# Minibinder edits against a DUF3846 protein from Anaerotruncus colihominis

The target was a DUF3846 domain-containing protein from Anaerotruncus colihominis.

Target sequence: MKMRILKVEPGQAPYVKDIPNTLESIQEEVGGGFFEQLYVGNGIILCCNDEGKLNGMEPNRRFDNDIIFGPFFLVGDSGFGDFISLTDKQLARGMEAFVALGQSTGN

Starting minibinder: MRLRAFIRAEYVERLKKFLEENGVEVISVNYFENRGRERASIIVEAKDEELLQKVFRFIRRNLK

All structures and changes in binding described here were computed, and none was checked by experiment.

## The binder's first strand and second helix

The first mutant combined F6Y and Q53K, and predicted binding was improved. On the binder's first strand, Tyr6 kept the old phenylalanine's contact with target Phe35 but lost a backbone hydrogen bond to target Gln37. On the second helix, Gln53 had hydrogen-bonded to the backbone of target Tyr39, whereas Lys53 only brushed that residue and target Val40. These contacts did not explain the gain, and neither edit could be credited alone. Both were carried forward in the running best.

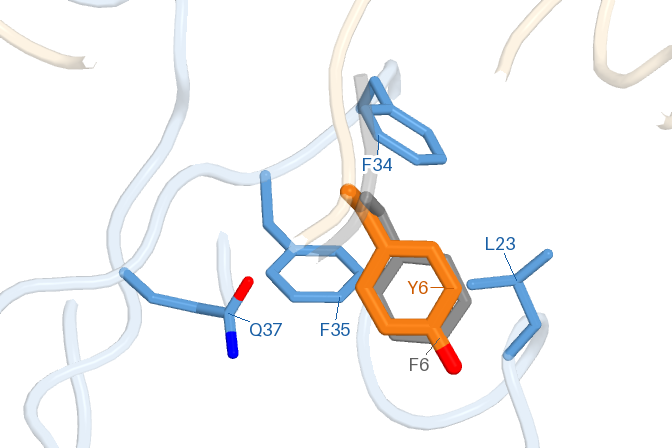
F6Y near target Leu23, Phe34, Phe35 and Gln37, with the old side chain in gray, the new one in orange and the target's residues in blue. Only one of the repeated predictions is pictured each time, with dashes for its possible hydrogen bonds; a bond that most other predictions lack is treated as absent in the text.

With R60E, predicted affinity fell sharply. From the binder's second helix, Arg60 had formed salt bridges with target Glu36 and Asp66, lain against target Leu38 and hydrogen-bonded to the backbone of target Ile67. The mutant could not be placed reliably on the target. A negative charge between two acidic residues probably turned attraction into repulsion, and the edit was dropped.

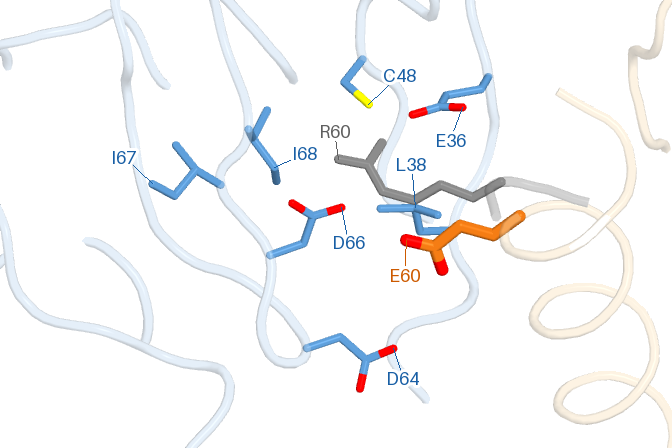
R60E among target residues including Glu36, Leu38, Asp66 and Ile67.

K64I, at the binder's C-terminus, reduced predicted binding and was not kept. Lys64 had made a salt bridge with target Glu36 and a hydrogen bond to the backbone of target Asp50. Isoleucine only rested against Asp50, and a purely hydrocarbon side chain may have been a poor match for this acidic spot.

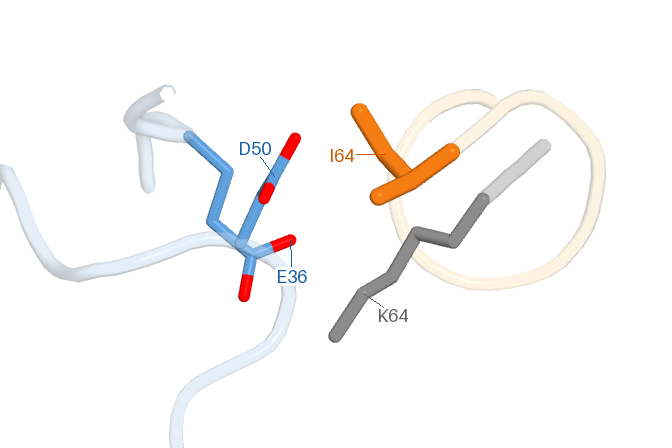
K64I beside target Glu36 and Asp50.

## The binder's first and third strands

Predicted binding was essentially unchanged by R39E, so the running best stood. Glutamate lay against target Phe34 from the binder's third strand, as arginine had, suggesting that this contact did not depend on a positive charge. Elsewhere, binder Arg37 gained a salt bridge with target Asp50, while binder Arg35 lost its hydrogen bond to target Gln27.

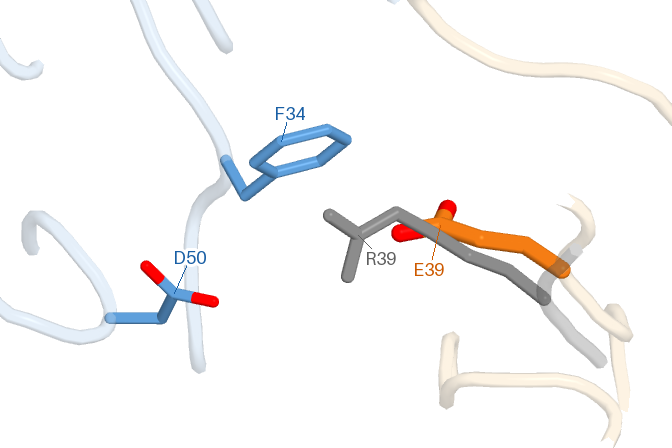
R39E near target Phe34 and Asp50.

R4L lowered predicted affinity and was discarded. On the binder's first strand, leucine preserved the backbone hydrogen bond to target Gln37 and still touched target Gly81. It could not reproduce the arginine's hydrogen bond to the Gly81 backbone or its salt bridge with target Asp82, which suggested that the polar end of the side chain was useful here.

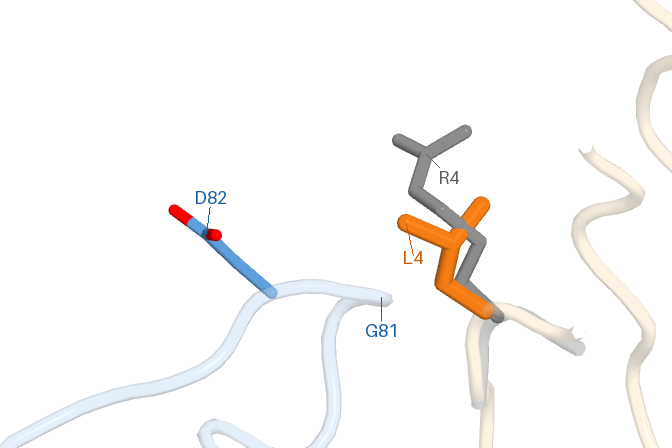
R4L beside target Gly81 and Asp82.

When A5F and R39M were made together, predicted affinity rose. Phe5, on the binder's first strand, only grazed target Gln37, much as alanine had. Met39 took over the contact with target Phe34, where a flexible, nonpolar side chain is a reasonable partner for the ring. Binder Arg37 gained a salt bridge with target Asp50, and binder Arg4 gained a backbone hydrogen bond with target Gly81 while losing its bridge to target Asp82. The benefit could not be divided between the edits, and both joined the running best.

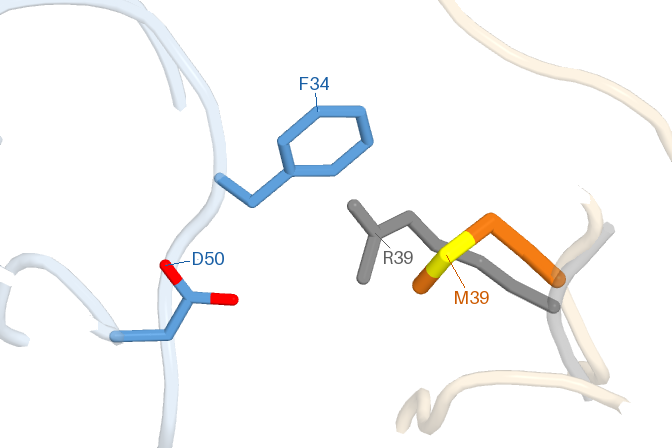
R39M near target Phe34 and Asp50.

## Around the target's Phe34 and Tyr39

The mutant carrying R35Y and E49T showed greatly reduced predicted binding. Arg35, in a binder loop, had leaned on target Phe34. Glu49, on the second helix, had hydrogen-bonded to target Tyr39 and the backbones of target Asn42 and Gly43. Threonine was probably too short to maintain that network, but the mutant had no dependable modelled position, and the tyrosine could also have been responsible. Neither edit was retained.

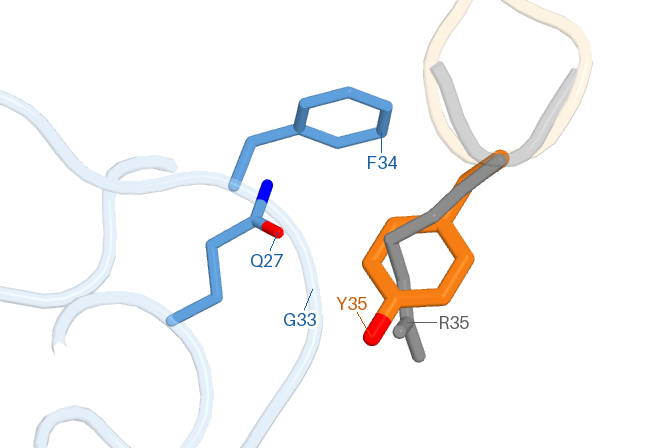
R35Y near target Gln27, Gly33 and Phe34.

Predicted affinity fell with R37L, which was set aside. In the running best, Arg37 on the binder's third strand touched target Phe34 and formed salt bridges with target Asp50 and Glu51. Leucine kept only the contact with the ring, so the lost charge pairs were a plausible cause.

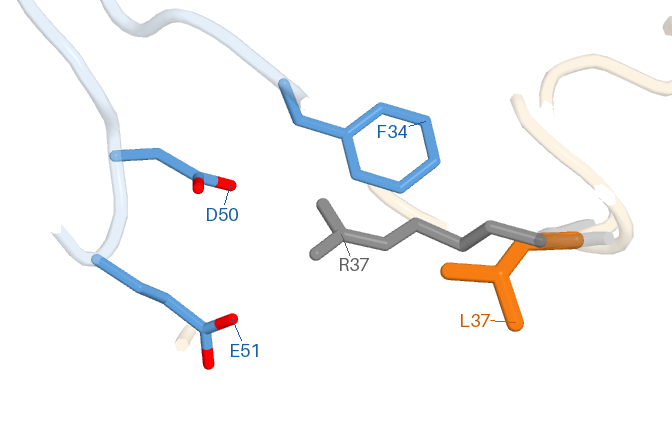
R37L near target Phe34, Asp50 and Glu51.

L52T improved predicted binding and became part of the running best. Threonine sat against target Tyr39 from the binder's second helix, just as leucine had. Around it, binder Phe56 gained contact with target Ile45, while binder Leu3 lost its contacts with target Tyr39 and Ile45. The smaller side chain may have let the helix settle differently, although the contact at position 52 did not itself account for the gain.

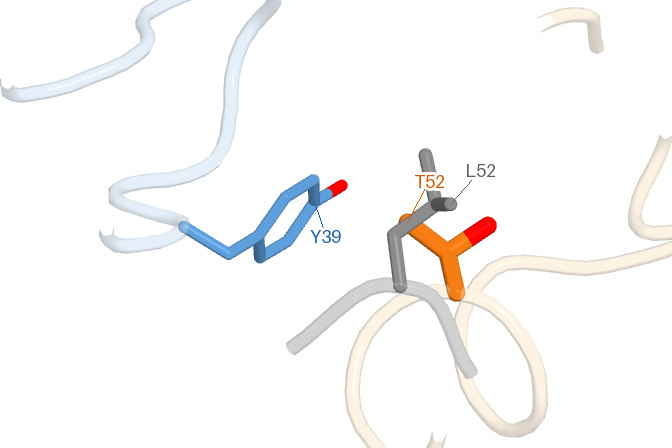
L52T beside target Tyr39.

Pairing R37L with F56P caused a steep fall in predicted affinity, and neither was kept. Binder residue 37 touched target Phe34 both before and after. Phe56, on the binder's second helix, had covered target Gln37, Leu38, Tyr39 and Ile45, but proline reached only Leu38. Binder Glu49 also lost its hydrogen bond to target Tyr39. Proline removed a broad aromatic surface and may have distorted the helix, though R37L had already been unfavorable alone and could have contributed.

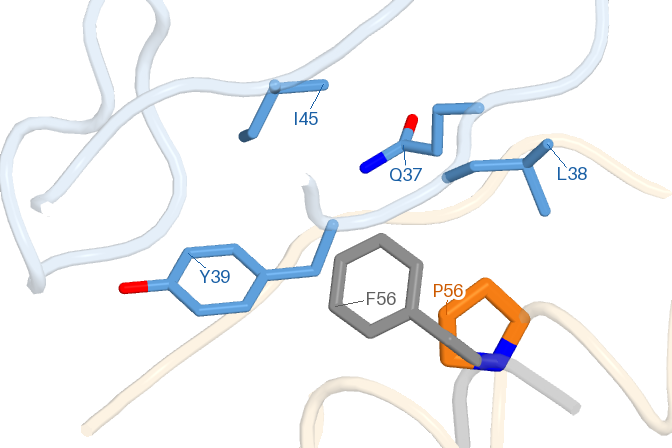
F56P facing target Gln37, Leu38, Tyr39 and Ile45.

Predicted binding was greatly reduced by R35H with F56A, leaving the running best as it was. In the binder loop, histidine stayed against target Phe34 but gave up the arginine's hydrogen bond to target Gln27 and contact with target Gly33. Binder Ala56 scarcely reached the patch that phenylalanine had covered. Losing the ring was a likely cause, but this mutant did not separate the two edits.

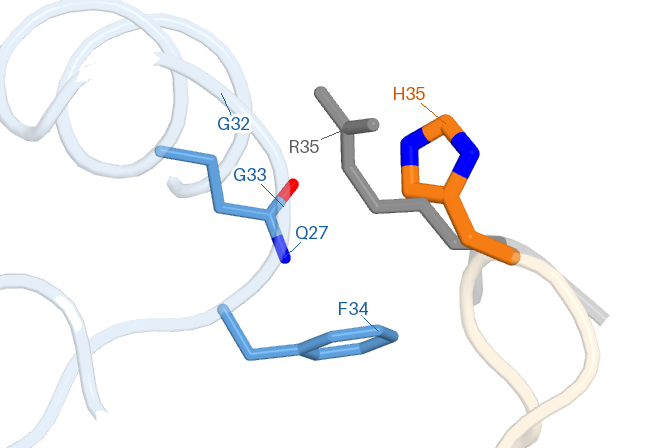
R35H near target Gln27, Gly32, Gly33 and Phe34.

## The binder's strands and first helix

I43L left predicted binding about the same and was not adopted. Ile43, on the binder's third strand, had no lasting contact with the target, and leucine came only marginally within reach of target Phe80 and Gly81. Binder Arg4 lost its hydrogen bond to the Gly81 backbone at no evident cost.

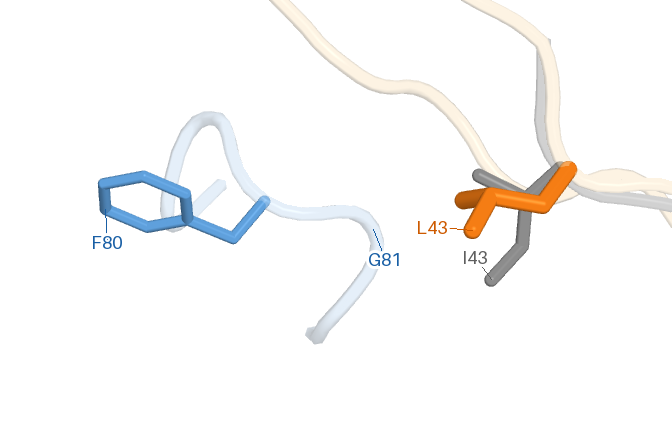
I43L near target Phe80 and Gly81.

With F5L and I43L together, predicted affinity fell, and the pair was rejected. Binder Phe5 had by then settled against target Gln37, which the smaller leucine merely skimmed. Binder Leu43 again made little contact, and binder Tyr6 lost touch with target Leu23. Because I43L alone had been neutral, the result pointed to F5L, suggesting that the ring helped through its contact with Gln37 or by supporting the first strand.

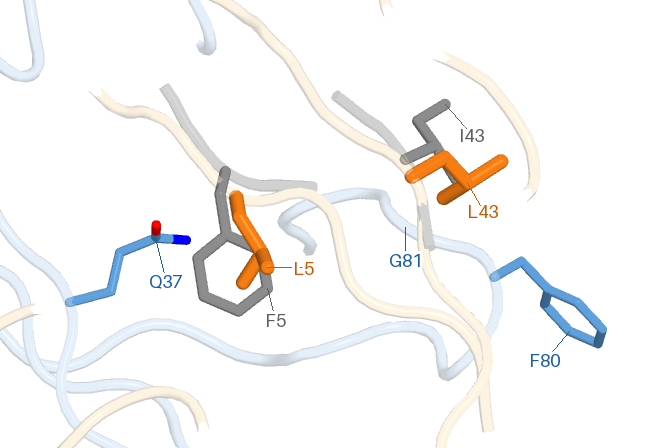
F5L and I43L with target Gln37, Phe80 and Gly81.

L15F made no appreciable difference to predicted binding and was not carried forward. Neither leucine nor phenylalanine at this position on the binder's first helix made sustained contact with the target, so the added bulk had no apparent route to helping the interface.

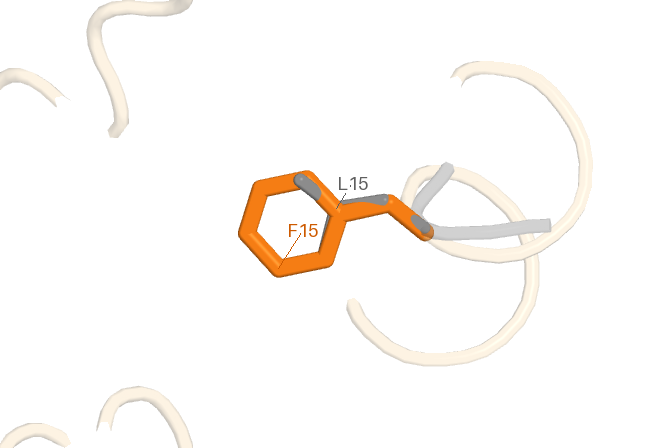
L15F, with no target residue close enough to be drawn.

Predicted affinity rose with L3H, and the mutant became the running best. Leu3, on the binder's first strand, had been making only glancing contact with target Asp77 and Gly81. Histidine formed a hydrogen bond to Asp77, probably giving the carboxylate a partner that leucine could not provide. The gain came even though binder Arg4 lost its contacts with target Gly81.

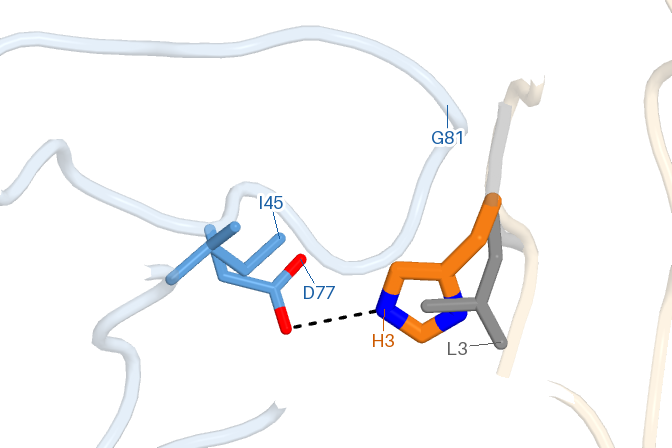
L3H near target Ile45, Asp77 and Gly81.

## The binder's loops, second helix and third strand

Combining R35L and K64H left predicted binding effectively unchanged, and neither edit was taken up. Binder Leu35 lay along target Gly33 and Phe34, as arginine had. Binder His64 touched target Asp50 but lost the lysine's hydrogen bond to it and the salt bridge with target Glu36. K64I had lost the same bonds and fared worse, so those bonds alone did not explain this position. Polar histidine may have suited the acidic surroundings better than isoleucine, or R35L may have offset a loss.

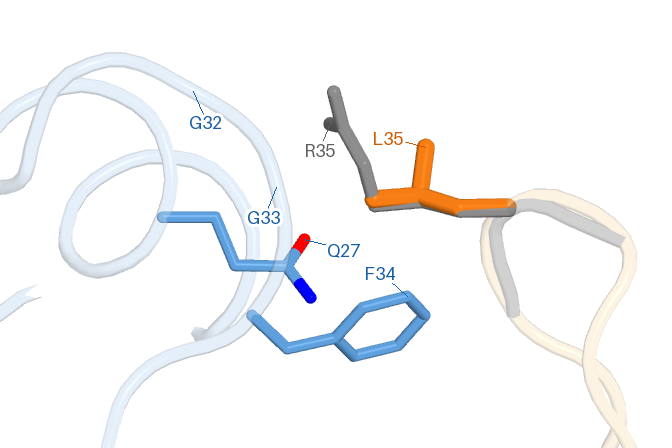
R35L near target Gln27, Gly32, Gly33 and Phe34.

F56V greatly reduced predicted binding and was dropped. Of the patch under binder Phe56, valine reached only target Leu38, leaving Gln37, Tyr39 and Ile45 uncovered. This single edit showed that a nonpolar side chain was not enough, probably because the site needed the reach and flat face of the ring.

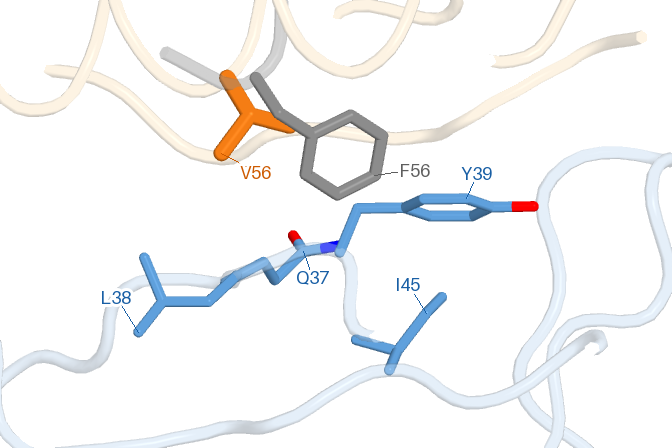
F56V facing target Gln37, Leu38, Tyr39 and Ile45.

For F56W, predicted affinity fell steeply, so phenylalanine stayed. Tryptophan kept contact with target Gln37, Leu38 and Tyr39 but not Ile45, and a salt bridge gained between binder Arg37 and target Asp50 did not compensate. Every replacement at binder position 56 had lost the Ile45 contact, suggesting that the site required a particular shape as well as size.

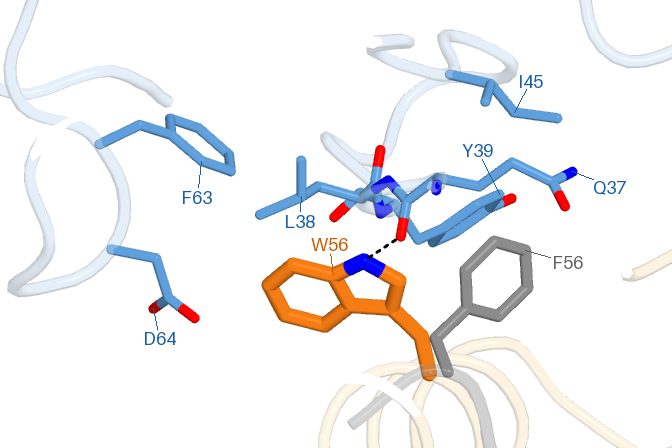
F56W among target Gln37, Leu38, Tyr39, Ile45, Phe63 and Asp64.

Predicted binding held steady with R37V, which was not retained. Valine touched target Phe34 from the binder's third strand, as arginine did. Arg37 had no salt bridges in this running best, unlike the one in which R37L was made alone, which may explain why removing the charge cost nothing evident here.

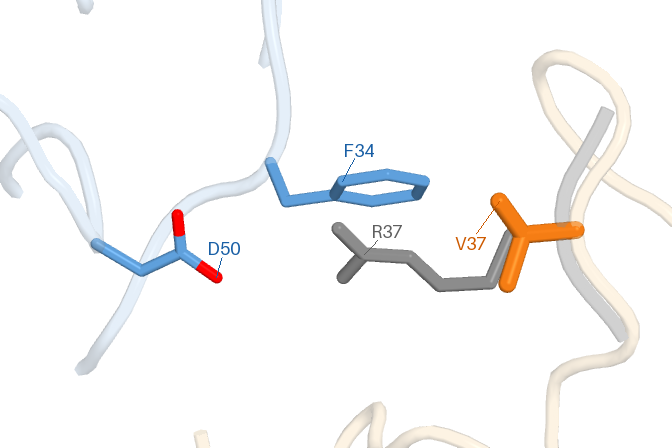
R37V near target Phe34 and Asp50.

## The interface as a whole

The best design overall carried L3H, A5F, F6Y, R39M, L52T and Q53K. Its predicted binding was greatly improved over the start, and its interface was modelled with confidence.

Final sequence: MRHRFYIRAEYVERLKKFLEENGVEVISVNYFENRGREMASIIVEAKDEELTKKVFRFIRRNLK

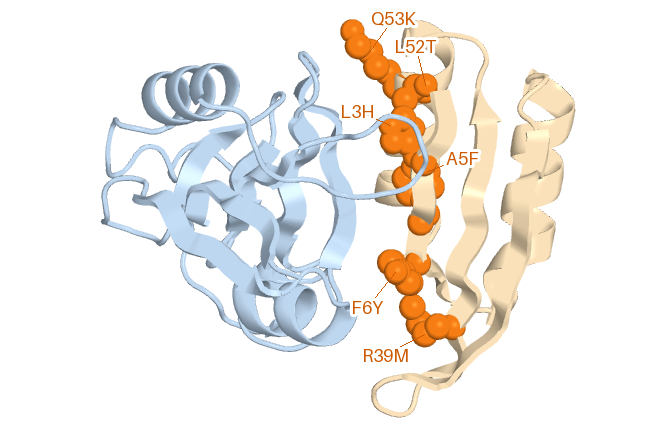
The final complex, with the target in pale blue, the binder in pale orange and side chains that differ from the start as orange spheres.

The predictions most clearly favored two residues on the binder's second helix: phenylalanine at 56, covering target Gln37, Leu38, Tyr39 and Ile45, and arginine at 60, facing target Glu36 and Asp66. Nearby, they favored threonine over leucine at binder position 52 and lysine over isoleucine at 64. Binder Glu49 hydrogen-bonded to target Tyr39, though its importance was never isolated.

Along the binder's first strand, the predictions favored a hydrogen-bonding histidine at 3 for target Asp77, arginine over leucine at 4, and an aromatic ring at 5 beside target Gln37. Binder Tyr6 lay against target Leu23 and Phe35. Target Phe34 accepted varied side chains from binder positions 35, 37 and 39, although Arg37 seemed worth keeping when it reached target Asp50 and Glu51.

The changes to avoid, according to the predictions, were a smaller or bulkier residue at binder position 56, a negative charge at 60, and purely hydrocarbon side chains where the binder met the target's acidic groups.